Mutating a minibinder against a CRP-like cAMP-binding protein from Dinghuibacter

Target: MNDFFNTINDIVPLAKEVQMALAKTIRILRLERGQPWIREGDSAHHLAFISEGYLRKYRLREGREVTEGFYFDNAFAADLPPVLTGRPVRCSLVAMERTELFLLPYAVLGMLARDHPSIEHLVRTLVERDFIAWYYRYMELLTTPLPERYVQFVQDHPLVLERAEARHVATFLGMTNQQFSRARAGHA

Starting binder: MDDDFSDEDKKDRVRFQISNFRIYLPYLSPELRKFMSPVLPIMEDIVDSDDDDINEFFDELRRFNKR

Here is the predicted structure of the unmutated complex.
Amino acid sequence: MNDFFNTINDIVPLAKEVQMALAKTIRILRLERGQPWIREGDSAHHLAFISEGYLRKYRLREGREVTEGFYFDNAFAADLPPVLTGRPVRCSLVAMERTELFLLPYAVLGMLARDHPSIEHLVRTLVERDFIAWYYRYMELLTTPLPERYVQFVQDHPLVLERAEARHVATFLGMTNQQFSRARAGHA
Amino acid sequence: MDDDFSDEDKKDRVRFQISNFRIYLPYLSPELRKFMSPVLPIMEDIVDSDDDDINEFFDELRRFNKR
């Protein structure tokens, strides 16, 4: 719980009564390695704060997994566009190790935001950060050649390289396993 | 060729990107929304382009991001 409010305080300070109201909305969910939190096609109504472990976001393309993101401890996770629109989830989120989530109902956050400008600020910042991170990832994929793309990834995301499986990093970077292996070998 | 996405793979990723971009825009601050809005027509041009034209539109995205 301390890491949760410490992370939020880096975004916006919450008054004590607002912290208590937010804490009452939280449901704790524990996942084992390989267990999905959300499967493609589900309805999604929550943001998650990862208190321990990590989630991988992926979608299926022609029957193969394409990794869309990695979310580590002390971060917020969601397939956010479906949460915003109420449409079915387009990406699955799966625990890659034992993981603990603090689930925040999006509708309840909306209700709190009406009465508390600090919650409105928090939610807006989380949405904008998710958009910015997603935008730069896609710009890198679409505009940066493979050797440079690997180099930039190593510089920007060292934690992902330490914790994630190479095959999932490869699809995240839009590479075959062979292309990723060659890029890694040539860079080492 | 072996070191990059196929053109159809690139277009698929851009289609997914366009759908998300449209969803995020109304939720951004007015300043960020105005700054980012010109990206959308460039991405649409990529999806609609012929194979030989696709790199021209990717060069346009690169130029936009230098601004």

All structures, and all judgments of whether binding rises, falls or holds, are computed rather than measured.

Round 1. The starting binder is the first reference. The mutation is phenylalanine 5 to lysine, at a loop residue resting on target Leu141 and Gly174. Predicted classification: affinity-reducing. Lysine finds no stable partner, and binder Asp4 loses its salt bridge to target Arg149. The ring probably anchors this loop.

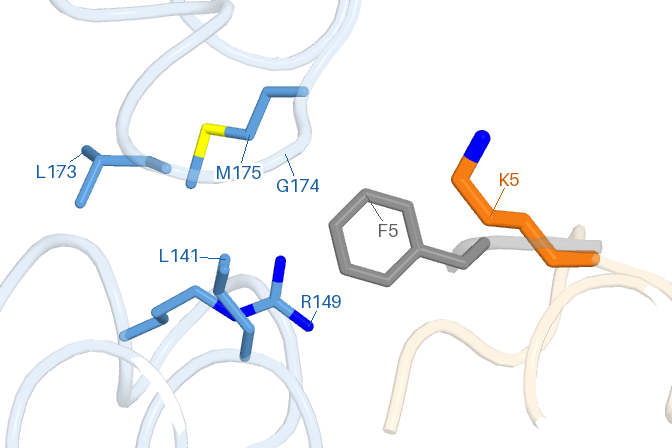
Phenylalanine 5 to lysine near target Leu141, Arg149 and Gly174, with the old side chain gray, the new one orange and target residues blue. Throughout, dashed lines are the polar contacts of just the one model drawn; the text counts only contacts that most of the models share.

Round 2. Leucine 61, in helix 3, lies against target Met139. If we mutate it to glutamine, the prediction is looser binding. That contact disappears, the pose shifts, and binder Asp4, Val39 and Phe58 lose contacts too. A polar amide seems a poor match for the greasy methionine.

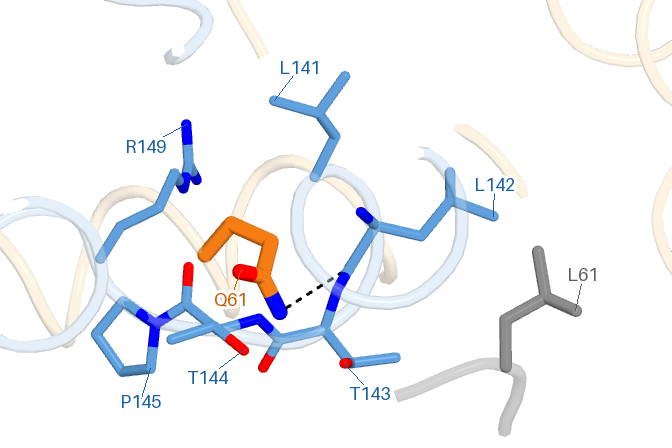
Leucine 61 to glutamine near target Leu142 and Thr143, with the old binder laid onto the new pose.

Round 3. Phenylalanine 16, in helix 1, leans on target Arg59 and Arg90. Following its mutation to histidine, the binder is expected to bind about as tightly as the reference. Histidine makes no lasting contact, suggesting that the original packing contributes little. The reference stays.

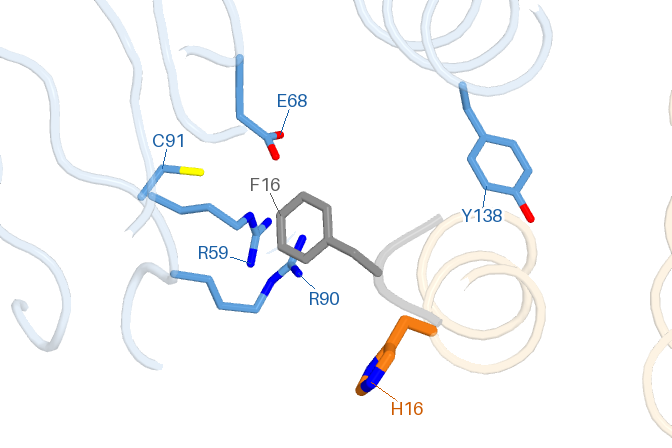
Phenylalanine 16 to histidine near target Arg59 and Arg90.

Round 4. We combine phenylalanine 21 to methionine, leucine 32 to valine and phenylalanine 58 to tryptophan. The old residues touch the target at Phe131, Trp134 and Tyr135 (from helix 1), Glu128 (from helix 2) and Leu142 (from helix 3), respectively. The combination reduces predicted binding. Val32 adds target Phe131 and Trp58 keeps Leu142, but Met21 retains only Phe131. Lost aromatic packing is a plausible cause, though no mutation is isolated.

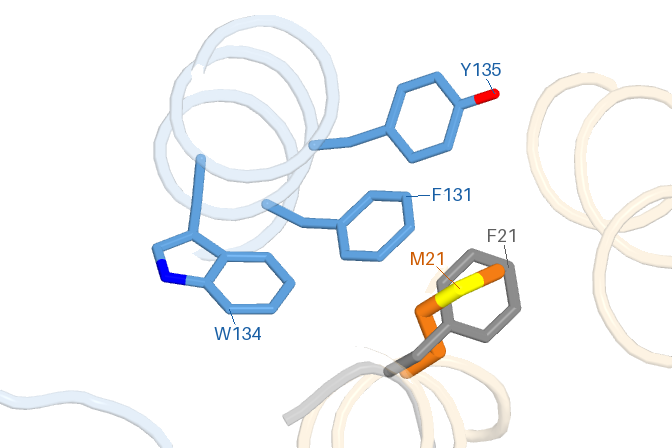
Phenylalanine 21 to methionine near target Phe131, Trp134 and Tyr135.

Round 5. The mutations are phenylalanine 5 to tyrosine, leucine 32 to phenylalanine and arginine 62 to glutamate. Phe5 touches target Leu141 and Gly174, Leu32 touches Glu128, and Arg62, in helix 3, packs against Thr143 and hydrogen-bonds to its backbone. Predicted classification: affinity-reducing. Phe32 gains target Phe131 and Ile132, while Tyr5 loses Leu141 and Glu62 disengages. Either loss could outweigh the gain.

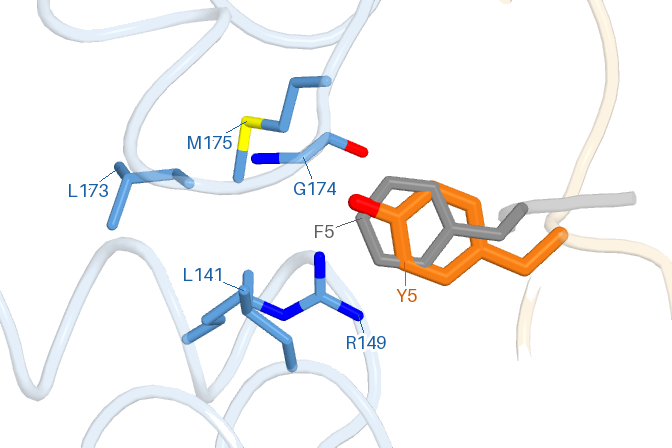
Phenylalanine 5 to tyrosine near target Leu141 and Gly174.

Round 6. Aspartate 3 sits in the N-terminal loop with no stable target contact. If we mutate it to asparagine, the prediction is tighter binding, and this becomes the reference. Asn3 has no stable partner either. A negative charge is gone, but the contacts do not explain the gain.

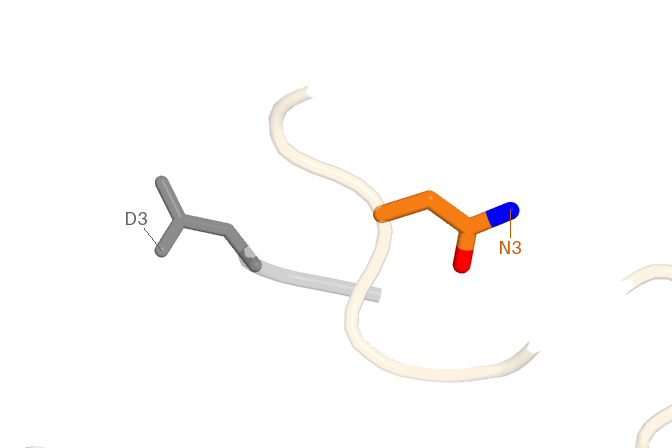
Aspartate 3 to asparagine, with the old binder laid onto the new pose and no target residue close enough to draw.

Round 7. Phenylalanine 16 now touches target Arg90 and Tyr138. Following its mutation to glutamate, the binder is expected to match the reference, which stays. Glu16 forms a salt bridge with target Arg61, but binder Asp9 loses its own, and binder Asn20 loses its hydrogen bond to target Arg90. The exchanges may simply cancel.

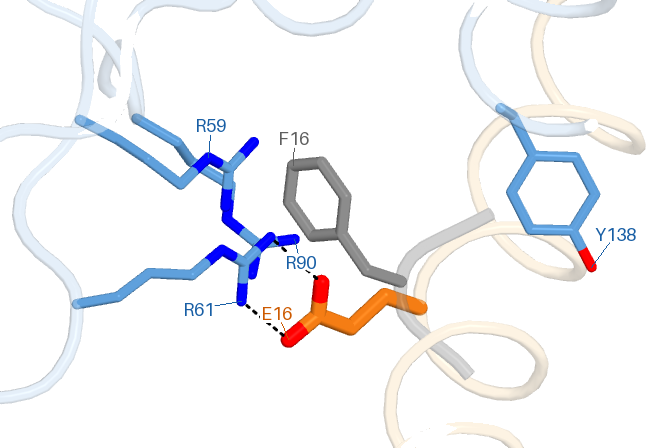
Phenylalanine 16 to glutamate near target Arg59, Arg61, Arg90 and Tyr138.

Round 8. We mutate tyrosine 24 to glutamate. This helix 1 ring nestles among target Leu80, Pro81, Val127, Asp130, Phe131 and Trp134, hydrogen-bonding to Asp130. The mutation sharply reduces predicted binding, and the binder cannot be placed reliably. Glutamate probably fails to fill this largely hydrophobic pocket and repels Asp130.

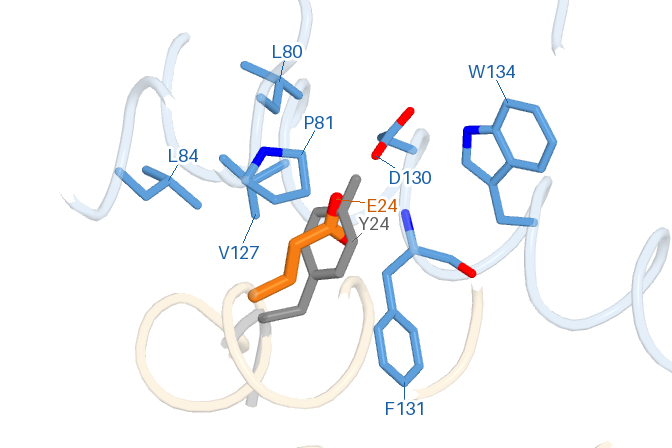
Tyrosine 24 to glutamate among target Pro81, Asp130, Phe131 and Trp134.

Round 9. The mutation is phenylalanine 21 to isoleucine, replacing the ring that meets target Phe131, Trp134 and Tyr135. Predicted classification: affinity-reducing. Ile21 reaches only Phe131, and binder Gln17 loses target Trp134. Hydrophobicity alone seems insufficient without a broad, flat ring.

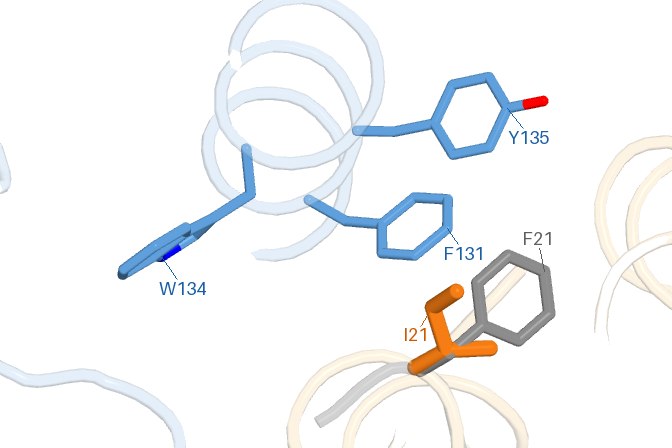
Phenylalanine 21 to isoleucine near target Phe131, Trp134 and Tyr135.

Round 10. Glutamine 17, in helix 1, lies against target Trp134 and Tyr138. If we mutate it to methionine, the prediction is tighter binding, giving a new reference. Met17 keeps those contacts and adds target Tyr135 and Met139. A flexible, nonpolar chain likely suits this aromatic surface better than an amide.

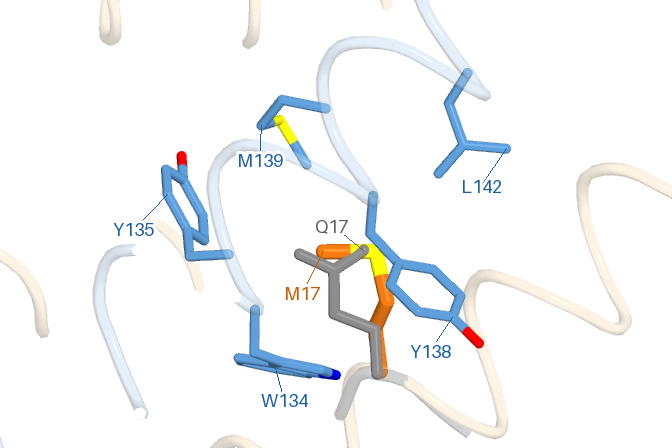
Glutamine 17 to methionine near target Trp134, Tyr135, Tyr138 and Met139.

Round 11. We combine arginine 13 to methionine, phenylalanine 64 to isoleucine and asparagine 65 to threonine. Arg13, in helix 1, touches target Arg61 and Leu142 and sits near the like charges of Arg59 and Arg61. In helix 3, Phe64 grazes target Tyr135, while Asn65 hydrogen-bonds to it and packs against it and Met139. Following these mutations, the binder is expected to bind more tightly, and all are carried forward. Met13 lies on target Tyr138, Leu141 and Leu142. Ile64 has no stable contact, and Thr65 keeps Tyr135 while adding packing and a backbone hydrogen bond with Tyr136. Relieved repulsion and extra packing may both help, but their shares are unknown.

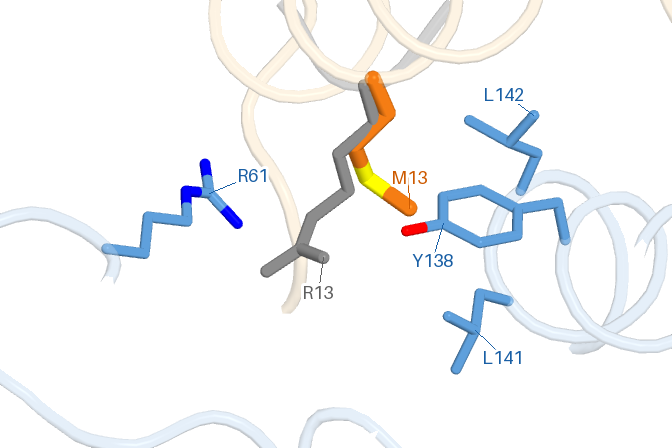
Arginine 13 to methionine near target Arg61, Tyr138, Leu141 and Leu142.

Round 12. We mutate phenylalanine 21 to glutamine, with the ring still against target Phe131, Trp134 and Tyr135. This reduces predicted binding. Gln21 keeps Phe131 and Trp134 but misses Tyr135, and an amide is probably a weaker partner for these rings.

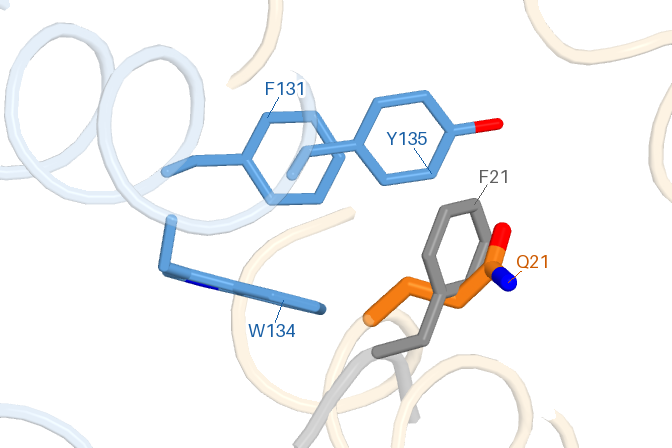
Phenylalanine 21 to glutamine near target Phe131, Trp134 and Tyr135.

Round 13. The mutations are methionine 17 to tryptophan, serine 29 to glutamate and valine 39 to methionine. Met17 touches target Trp134, Tyr135 and Tyr138, loop residue Ser29 hydrogen-bonds to Glu128, and Val39, in helix 2, rests on Tyr135. Predicted classification: affinity-reducing. Trp17 adds target Met139 and Leu142, but binder Met13 loses target Tyr138. Glu29 pairs with target Arg124 yet sits near negatively charged Glu128, and Met39 only brushes Tyr135. Crowding or repulsion could be responsible.

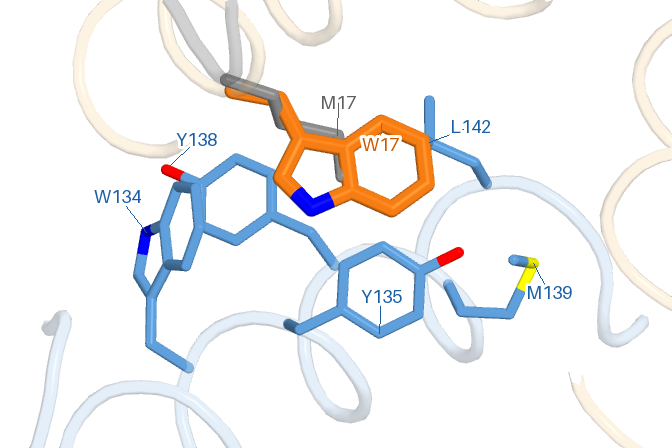
Methionine 17 to tryptophan near target Trp134, Tyr138, Met139 and Leu142.

Round 14. Phenylalanine 21 spans target Phe131, Trp134 and Tyr135 in the reference. If we mutate it to asparagine, the prediction is looser binding. Asn21 only skims Phe131 and Trp134. Every replacement so far loses Tyr135, suggesting that the ring's reach matters.

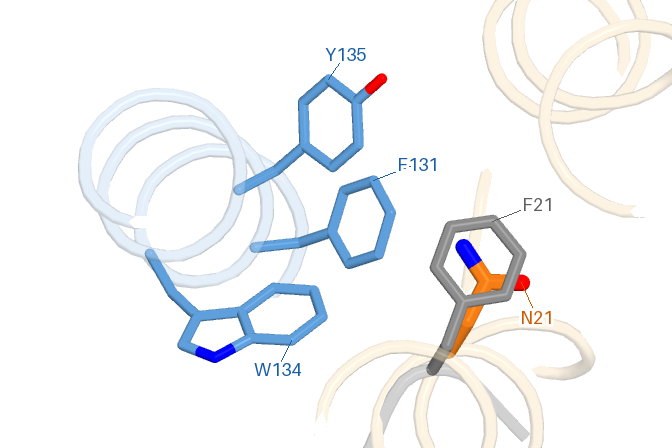
Phenylalanine 21 to asparagine near target Phe131, Trp134 and Tyr135.

Round 15. We combine lysine 10 to phenylalanine, leucine 28 to isoleucine and serine 29 to arginine. Lys10, in helix 1, touches target Leu142 and hydrogen-bonds to its backbone. Loop residue Leu28 rests on target Glu128 and Phe131, and Ser29 hydrogen-bonds to Glu128. Following these mutations, the binder is expected to bind far less tightly. Ile28 keeps its partners and Arg29 gains a salt bridge to Glu128, but Phe10 loses the hydrogen bond. Binder Asn3 and Asp4 also release target Gln179 and Arg149. A loosened N-terminus may contribute, though the contacts do not fully explain so large a drop.

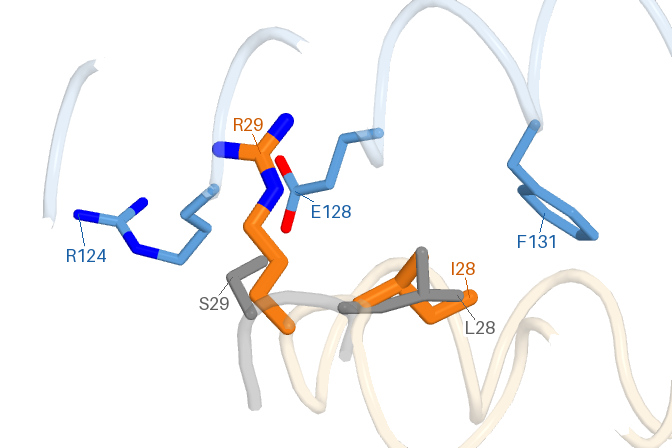
Leucine 28 to isoleucine and serine 29 to arginine near target Arg124, Glu128 and Phe131.

Round 16. We combine phenylalanine 16 to isoleucine, methionine 17 to phenylalanine and leucine 28 to methionine. Phe16 touches target Arg59, Arg90 and Tyr138; Met17 touches Trp134, Tyr135 and Tyr138; Leu28 touches Glu128 and Phe131. The combination greatly reduces predicted binding. Ile16 only grazes Tyr138, Phe17 adds target Met139, and Met28 loses Glu128. Binder Ser19 and Asn20 lose their hydrogen bonds to target Arg90. Since position 16 tolerated other substitutions, suspicion leans toward 17 or 28, without proof.

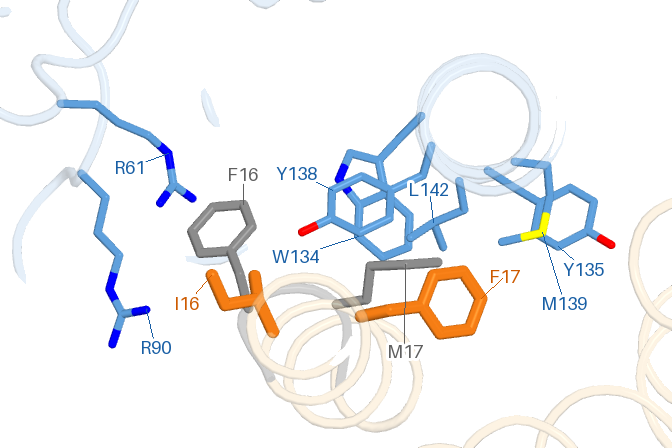
Methionine 17 to phenylalanine and phenylalanine 16 to isoleucine near target Arg90, Trp134, Tyr135 and Tyr138.

Round 17. The mutation is serine 19 to lysine, at a helix 1 residue hydrogen-bonded to target Arg90. Predicted classification: affinity-neutral. Lys19 has no stable target contact, so that bond appears dispensable. The reference stays.

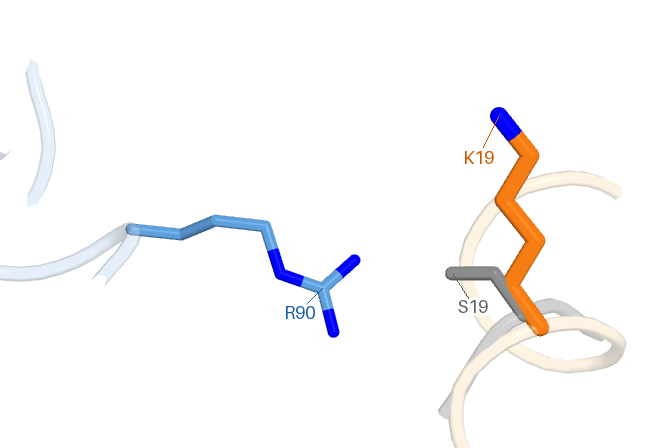
Serine 19 to lysine near target Arg90.

The best design is the reference from round 11, carrying Asn3, Met13, Met17, Ile64 and Thr65. It is predicted to bind far better than the starting binder, with a confidently modelled interface.

Final binder: MDNDFSDEDKKDMVRFMISNFRIYLPYLSPELRKFMSPVLPIMEDIVDSDDDDINEFFDELRRITKR

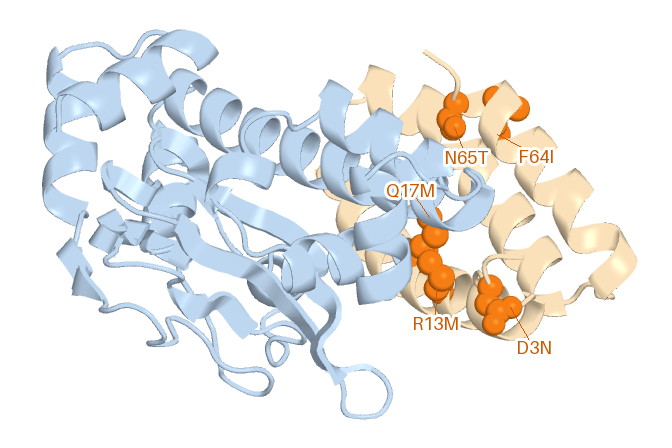
The final complex, with the target pale blue, the binder pale orange and side chains that differ from the start as orange spheres.

The predictions favor nonpolar coverage of the target helix bearing Phe131, Trp134, Tyr135, Tyr138, Met139 and Leu142. Binder helix 1 supplies the core: Tyr24 to fill the pocket and hydrogen-bond to target Asp130, Phe21 to span the aromatic rings, and flexible Met17 beside them. Binder Phe5 against target Leu141 and Leu61 against target Met139 provide hydrophobic support. Binder Asn3 is favored for unclear reasons, while Met13, Ile64 and Thr65 are supported only as a group. Positions 16 and 19 tolerate the polar replacements tried.

The predictions argue against charge at binder positions 5 and 24, a polar residue at 61, and loss of the ring at 21. Larger aromatics at 17 and charged residues at 29 appear only in losing combinations, so they merit caution. Keeping the core packing seems more valuable than adding salt bridges, which never accompany a predicted gain here.